# Design review: a nanobody against a Limnohabitans DUF3293 protein

The target is a DUF3293 domain-containing protein from Limnohabitans, possibly a single domain of it, and the binder is a 121-residue nanobody. All structures and binding outcomes here are predicted; none has been measured.

Target sequence: MNHPTADLVQAFSETHYTVHREPPFTLRIGQPCTELMPLMAQHGSACAAFITAWNPWSQTLSAAENQARQHTLKTQLRQRGLPFVYGLGQHPSNGWPGEASVLVLGLDRQAAMALAKAHEQHAFVWAGGDGVAELVWPEWAKLLRPDGGRFVRQF

Starting design: EVQLVESGGGVVQPGGSLRLSCAASGFTFSLSFMYWYRQAAGIERELIASISLKGYAKYVDSVKGRFTISRDNSENTMYLQMNSLRAEDTGLYYCAAVRLDESDDDSAVYWGQGTLVTVSS

The two are predicted to dock like this:
């Protein structure tokens, strides 16, 4: 798939992005997350990214392939000195398998875009200082026009 | 080898109860985030409940108040107590585990094989 369809955008927006800390919390697109801001502050961070290397371009891979891809992502994060918390991206009802993920503290938006592109992901979740989760589409920008936003490829 | 084995499924009448178990081996169970899913015939698999390392539970709306997820780390077992069962609860019930191990080797998601629950009059 070369650009996001409305169905794909809806599926990613409906997904529960659960952060496996104690107590756990869930990011929902467009909603503030009261648990996220204290976690960012604890790490001295002003932003966070929820990202995975699983299933590039939403194409299902084997468990072993996905584990290897996620290991590479985690290695890259450790090499950058960025702390992360395990998580799971799971749509509640559309049958897509849950994707092991990480919430990365202090990964700025541009760096997160580059990393998601490198791992062949359609989108990732990012939150800045206001703690509101947004979907970011590294290969595409949303057109901000009177005809209602349309995606335009980014280079 | 990581294994998750569900049990406790069976046939029950509407309004009845069942208790499902998920026995885990091959990993540190106390360092895992655990999930229950279900899949009815011809329908996509759906998430129904989760439980954290310390027992914080979360449920989808369709099962809240009727189902209770729990874990016993000393027995390496997760449970799903299902009360007030309805026909729409019929399906194959799976457990899943996400290891929160700090090793370089993982963040894999592991699945059980499922146990069948049939609610019929």
């Amino acid at each position: 798939m070369n650009h996001p369809t409305a169905d794909l955008v809806q599926a990613f927006s409906e997904t529960h992005y659960t952060v496996h800390r104690e107590p756990p919390f869930t990011l929902r697109i467009g909603q503030p997350c009261t648990e996220l801001m204290p976690l960012m502050a604890q790490h001295g961070s002003a932003c966070a990214a929820f990202i995975t290397a699983w299933n590039p371009w939403s194409q299902t891979l084997s468990a072993a392939e996905n584990q290897a891809r996620q290991h590479t992502l985690k290695t890259q994060l450790r090499q950058r000195g960025l702390p992360f918390v395990y998580g799971l991206g799971q749509h509640p009802s559309n049958g897509w398998p849950g994707e092991a993920s990480v919430l990365v503290l202090g990964l700025d938006r541009q760096a997160a875009m580059a990393l998601a592109k490198a791992h062949e992901q359609h989108a990732f979740v990012w939150a800045g200082g206001d703690g509101v989760a947004e979907l970011v589409w590294p290969e595409w920008a949303k057109l901000l026009r009177p005809d209602g936003g349309r995606f335009v490829r980014q280079f | 080898e990581v294994q998750l084995v569900e049990s406790g499924g069976g046939v029950v009448q509407p309004g009845g109860s069942l208790r499902l178990s998920c026995a885990a081996s091959g990993f540190t169970f106390s360092l895992s985030f655990m999930y229950w899913y279900r899949q009815a015939a011809g329908i996509e698999r759906e998430l129904i409940a989760s439980i954290s390392l310390k027992g914080y539970a979360k449920y989808v709306d369709s099962v809240k108040g009727r189902f209770t997820i729990s874990r016993d780390n000393s027995e390496n077992t997760m449970y799903l107590q299902m009360n007030s069962l309805r026909a729409e609860d019929t399906g194959l019930y799976y457990c899943a585990a996400v290891r929160l191990d700090e090793s370089d080797d993982d963040s894999a998601v592991y699945w059980g094989q499922g146990t069948l629950v049939t609610v019929s009059s």

Numbering is sequential along each chain, without an antibody scheme. The binder's CDR1 and CDR2 sit against the target's H20–P24 loop, its framework meets target Q90, N94 and G95, and CDR3 reaches across target Y86 to the helix carrying Q67, K74 and R78. Each variant is built on and compared with the reference, the best design so far.

## CDR2 and CDR3 at the H20 loop and Q67

The first variant is L53R + D106G. Binder L53 hydrogen-bonds to target E22 through its backbone, while D106 grazes target Q67, K74 and Y86. The result is a predicted gain, and both replacements enter the reference. R53 keeps the backbone bond and adds packing and a salt bridge with E22. Charge pairing plausibly helps, though G106 may contribute.

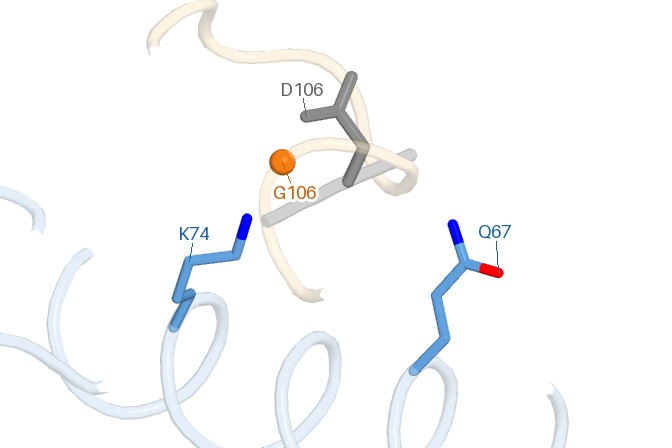
D106G near target Q67 and K74, with the old side chain gray, the new orange and target residues blue. In every panel, a dashed line is a polar contact in that particular model; the text counts only contacts that most of the models share.

In L100D + D104Y + A108S, binder L100 rests against target H20 and Y86, D104 skims the helix, and A108 contacts target Q67. The variant comes out ahead in the prediction and becomes the reference. D100 retains the packing and hydrogen-bonds to H20, S108 bonds to Q67, and Y104 makes little contact. Polar partners seem to suit these polar target residues.

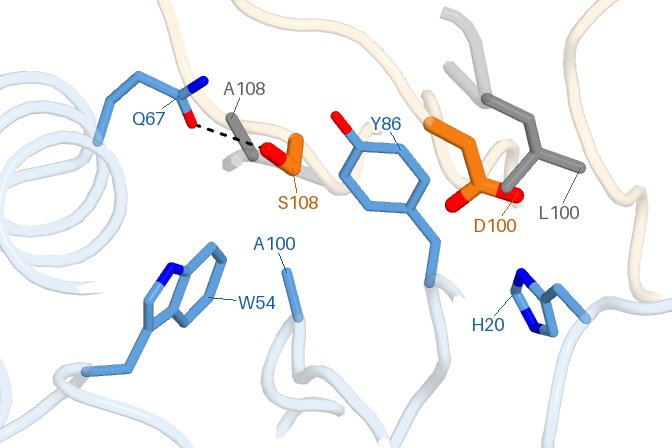
L100D and A108S with target H20, W54, Q67, Y86 and A100.

R53N + S103Q changes the arginine holding target E22 and the H20 backbone, plus a serine without a steady partner. A large predicted loss follows. No reliable pose emerges, so losing the salt bridge is only a suspected cause.

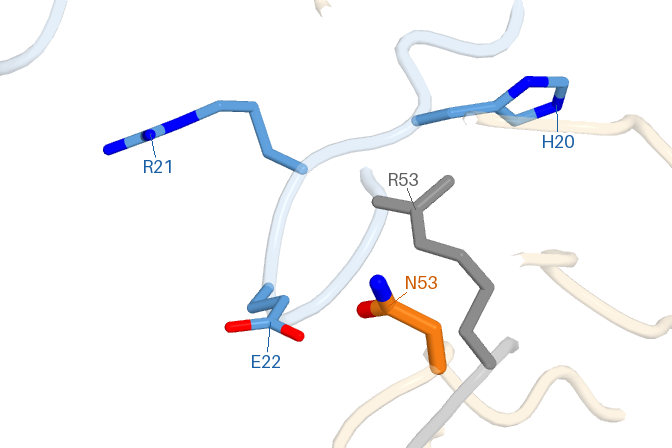
R53N beside target H20, R21 and E22.

Next is F33Y + S108A. Binder F33 lies against target H20 and P24, and S108 bonds to target Q67. The pair is expected to reduce affinity sharply. Y33 adds hydrogen bonds to the target loop, but binder R53 loses its H20 backbone bond and A108 only packs against Q67. The new hydroxyl may compete with R53.

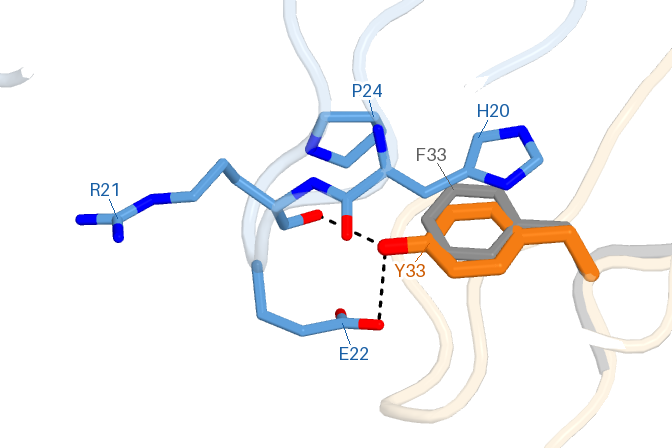
F33Y among target H20, R21, E22 and P24.

K54R + D100L + S108G replaces residues hydrogen-bonded to target E22, H20 and Q67, respectively. It comes out far behind in the prediction. Those bonds disappear, as does binder R53's salt bridge, and the remaining packing apparently cannot compensate.

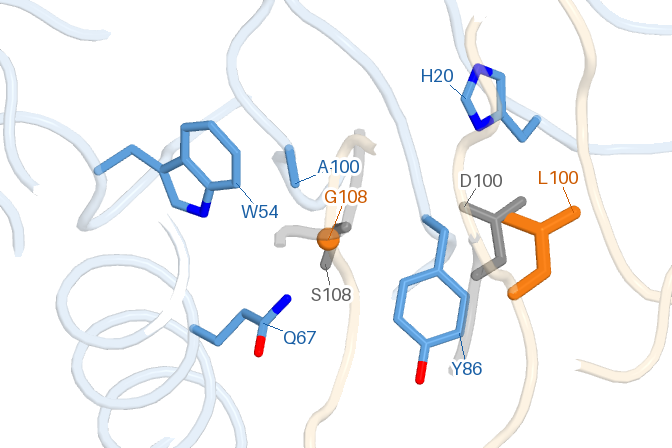
D100L and S108G with target H20, W54, Q67, Y86 and A100.

## CDR3 along the helix and Y86

With Y104D + S107G, the outgoing tyrosine brushes target Q67 and the serine contacts target A63. This variant is predicted to improve binding and is carried forward as the reference. Neither new residue makes much contact, but binder D101 gains a backbone bond to target Y86, and V109 packs against target A100. Glycine may let the loop settle closer, although its effect is not isolated.

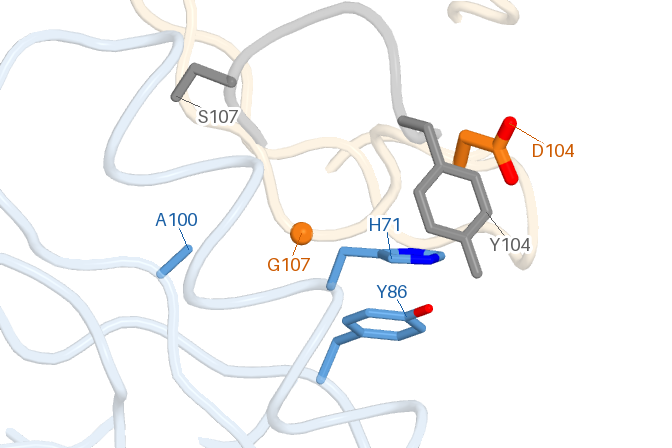
S107G and Y104D near target H71, Y86 and A100, with the old binder overlaid on the new pose.

K58G + G106S involves a lysine bonded to target T26 and a glycine whose backbone bonds to target K74. The prediction is a loss. S106 keeps that backbone bond and touches target Y86, but the T26 bond goes and binder D100 leaves target H20, which probably outweighs the added packing.

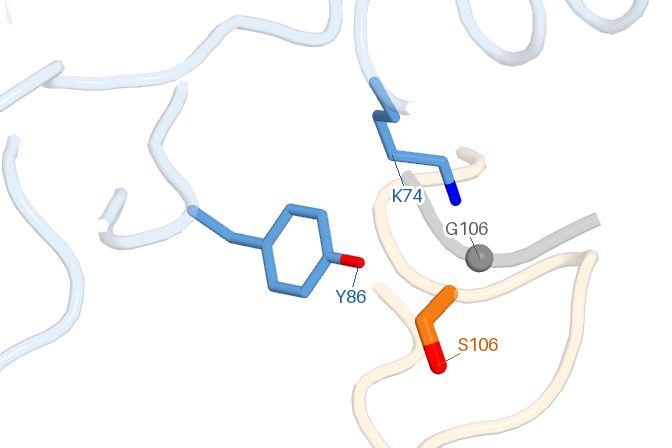
G106S beside target K74 and Y86.

In V98P + G107S, binder V98 nestles against target H20 and L88, while G107 lightly touches several target residues, including Y86 and A100. The variant falls far behind in the prediction, without a dependable pose. Proline may distort the base of CDR3, and serine may undo the loop's closer fit.

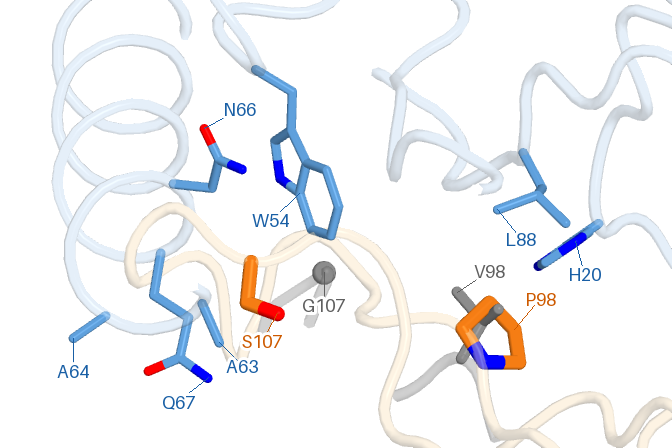
G107S and V98P overlaid on the earlier pose, near target H20, W54, Q67 and L88.

D100L + D104Y + V109E alters an aspartate bonded to target H20, another grazing target H71, and a valine against target W54 and A100. It is predicted to impair binding severely. The pose shifts: Y104 reaches target R21, E109 bonds to target Y86, L100 lacks the H20 bond, and binder Y37 loses target Q90. A charge probably fits poorly in the valine's nonpolar site.

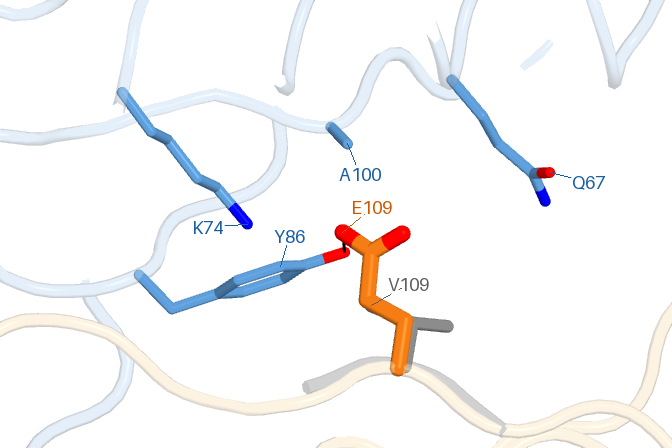
V109E with target Q67, K74, Y86 and A100, the old binder overlaid on the new pose.

F33S + D104Q + G106Q changes the ring against target H20 and P24, the aspartate near target H71, and the glycine bonded to target K74. The predicted loss is large, and the model cannot place the binder reliably. Lost aromatic packing or crowding in CDR3 could be responsible.

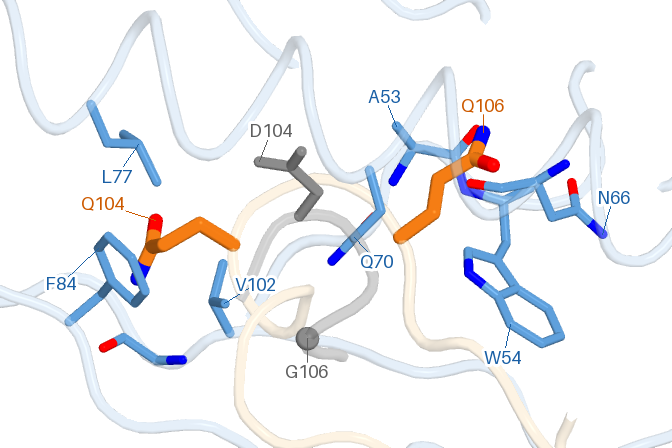
G106Q and D104Q overlaid on the earlier pose, near target W54, N66, Q70, L77 and F84.

In E102D + V109W, binder E102 forms a salt bridge with target R78, and V109 contacts target W54 and A100. The pair is expected to reduce affinity. D102 makes only a backbone bond to R78, while W109 keeps W54 but trades A100 for target L88, which binder V98 loses. Aspartate may be too short, and tryptophan too bulky.

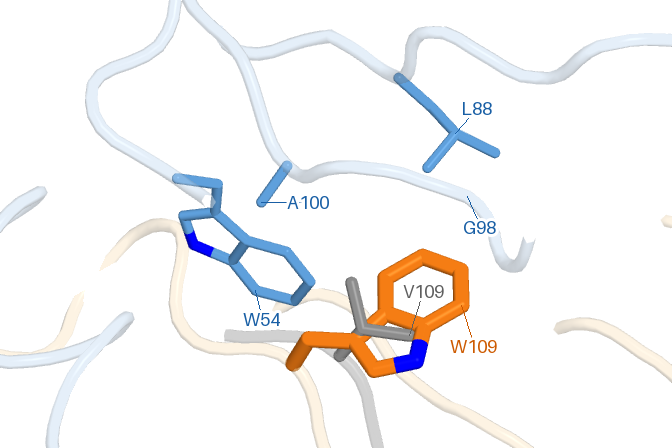
V109W among target W54, L88, G98 and A100.

## The rim of the H20 loop and the CDR3 flank

Y56F + S108R replaces a tyrosine lying on target P23 and P24 and the serine bonded to target Q67. It comes out behind in the prediction. F56 preserves the proline contacts, whereas R108 lacks the Q67 bond and binder V109 loses target A100. That suggests the arginine is the costlier change, without proving it.

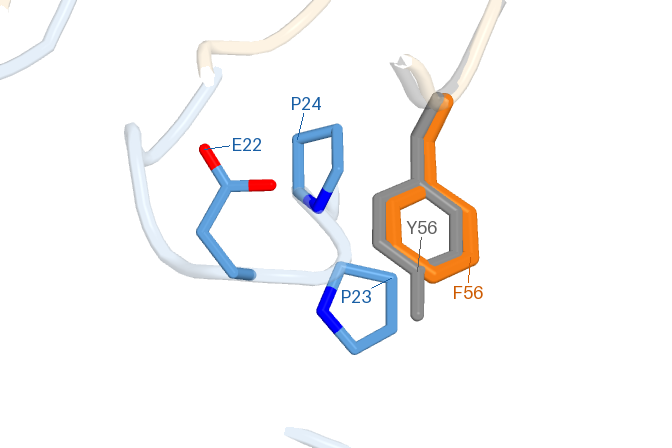
Y56F beside target E22, P23 and P24.

Y56R + G107A changes the same proline-facing tyrosine and the glycine near target Y86 and A100. Predicted binding drops steeply, and no trustworthy pose remains. Arginine may cover the prolines poorly, and even a methyl group might crowd binder position 107.

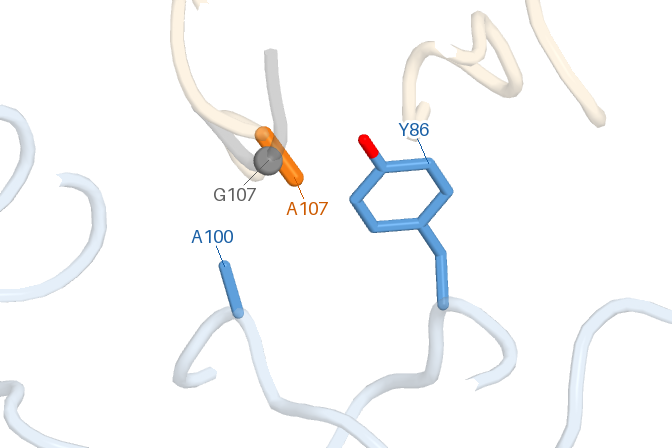
G107A near target Y86 and A100.

For Y35H + Y110K, binder Y35 bonds to target H20 and leans on L88, while Y110 skims target Q67. The outcome is a large predicted loss. H35 scarcely reaches L88 and K110 has no stable partner. Histidine is probably too short to span the gap to H20.

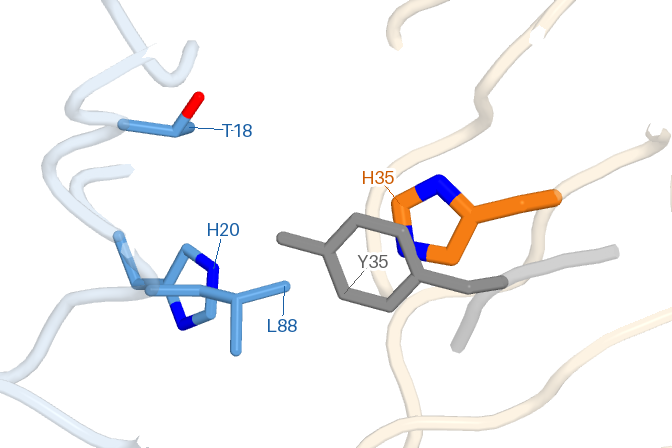
Y35H with target T18, H20 and L88.

R53S + R99T exchanges the arginine paired with target E22 and another that grazes target Y86. This is expected to reduce affinity greatly. S53 still hydrogen-bonds to E22 but loses the salt bridge and the bond to target H20. T99 makes no steady contact, and binder E102 loses its bridge to target R78. Neutral hydrogen bonding appears a poor substitute for charge pairing here.

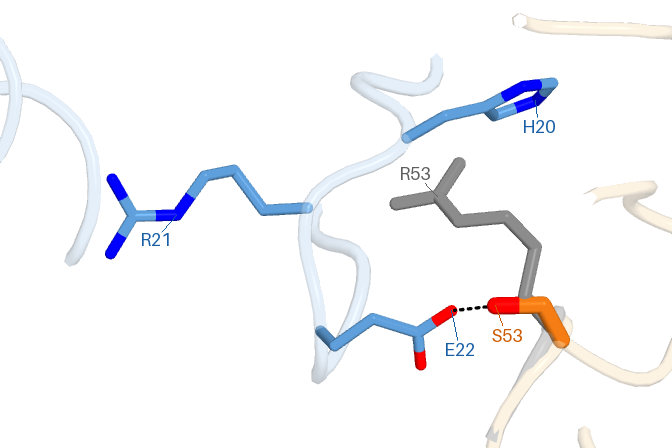
R53S beside target H20, R21 and E22.

In D100M + D105L + G107D, binder D100 bonds to target H20, D105 brushes target Q67, and G107 lies near target K74 and Y86. The variant lands far behind in the prediction. D107 gains a salt bridge with K74, but M100 leaves H20, L105 adds little, and binder E102 and G106 lose their links to the helix. The new bridge seemingly cannot repay the rearrangement.

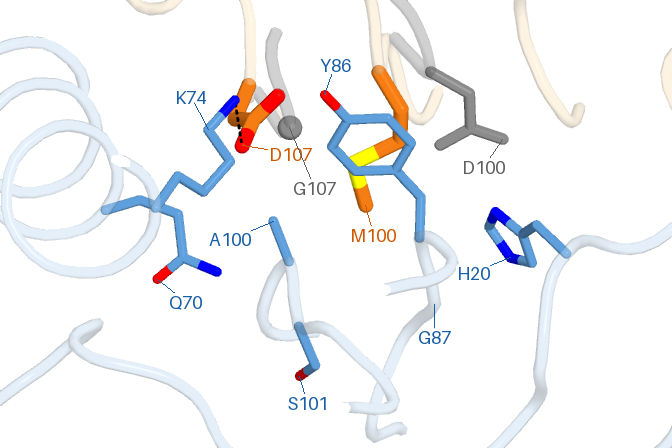
G107D and D100M with target H20, Q70, K74, Y86 and A100.

## The whole interface

The best design carries L53R + L100D + D106G + S107G + A108S, with position 104 back at aspartate. It comes out far ahead of the start in the prediction, and its interface is modelled with confidence.

Final design: EVQLVESGGGVVQPGGSLRLSCAASGFTFSLSFMYWYRQAAGIERELIASISRKGYAKYVDSVKGRFTISRDNSENTMYLQMNSLRAEDTGLYYCAAVRDDESDDGGSVYWGQGTLVTVSS

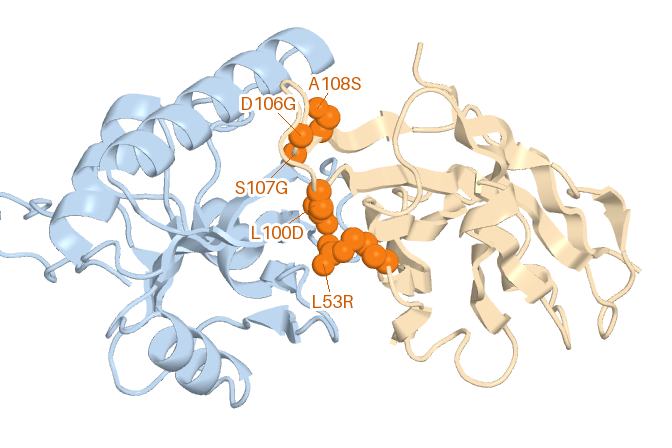
The final complex, with the target pale blue, the binder pale orange and side chains that differ from the start as orange spheres.

Because replacements come in groups, preferences at single positions are inferences. At the target's H20–P24 loop, the predictions favor binder R53 for pairing with E22, D100 and Y35 for hydrogen bonds to H20, and aromatic packing from F33 and Y56. They also favor keeping binder K58 on target T26 and Y37 on target Q90.

In CDR3, they favor compact nonpolar valines at 98 and 109, a glutamate at 102 long enough to reach target R78, glycines at 106 and 107, and a small polar serine at 108 for target Q67. They disfavor a hydroxyl on the binder's ring at 33, neutral residues at 53, hydrophobic residues at 100, and bulk or charge at 107 through 109, even where such changes add a contact.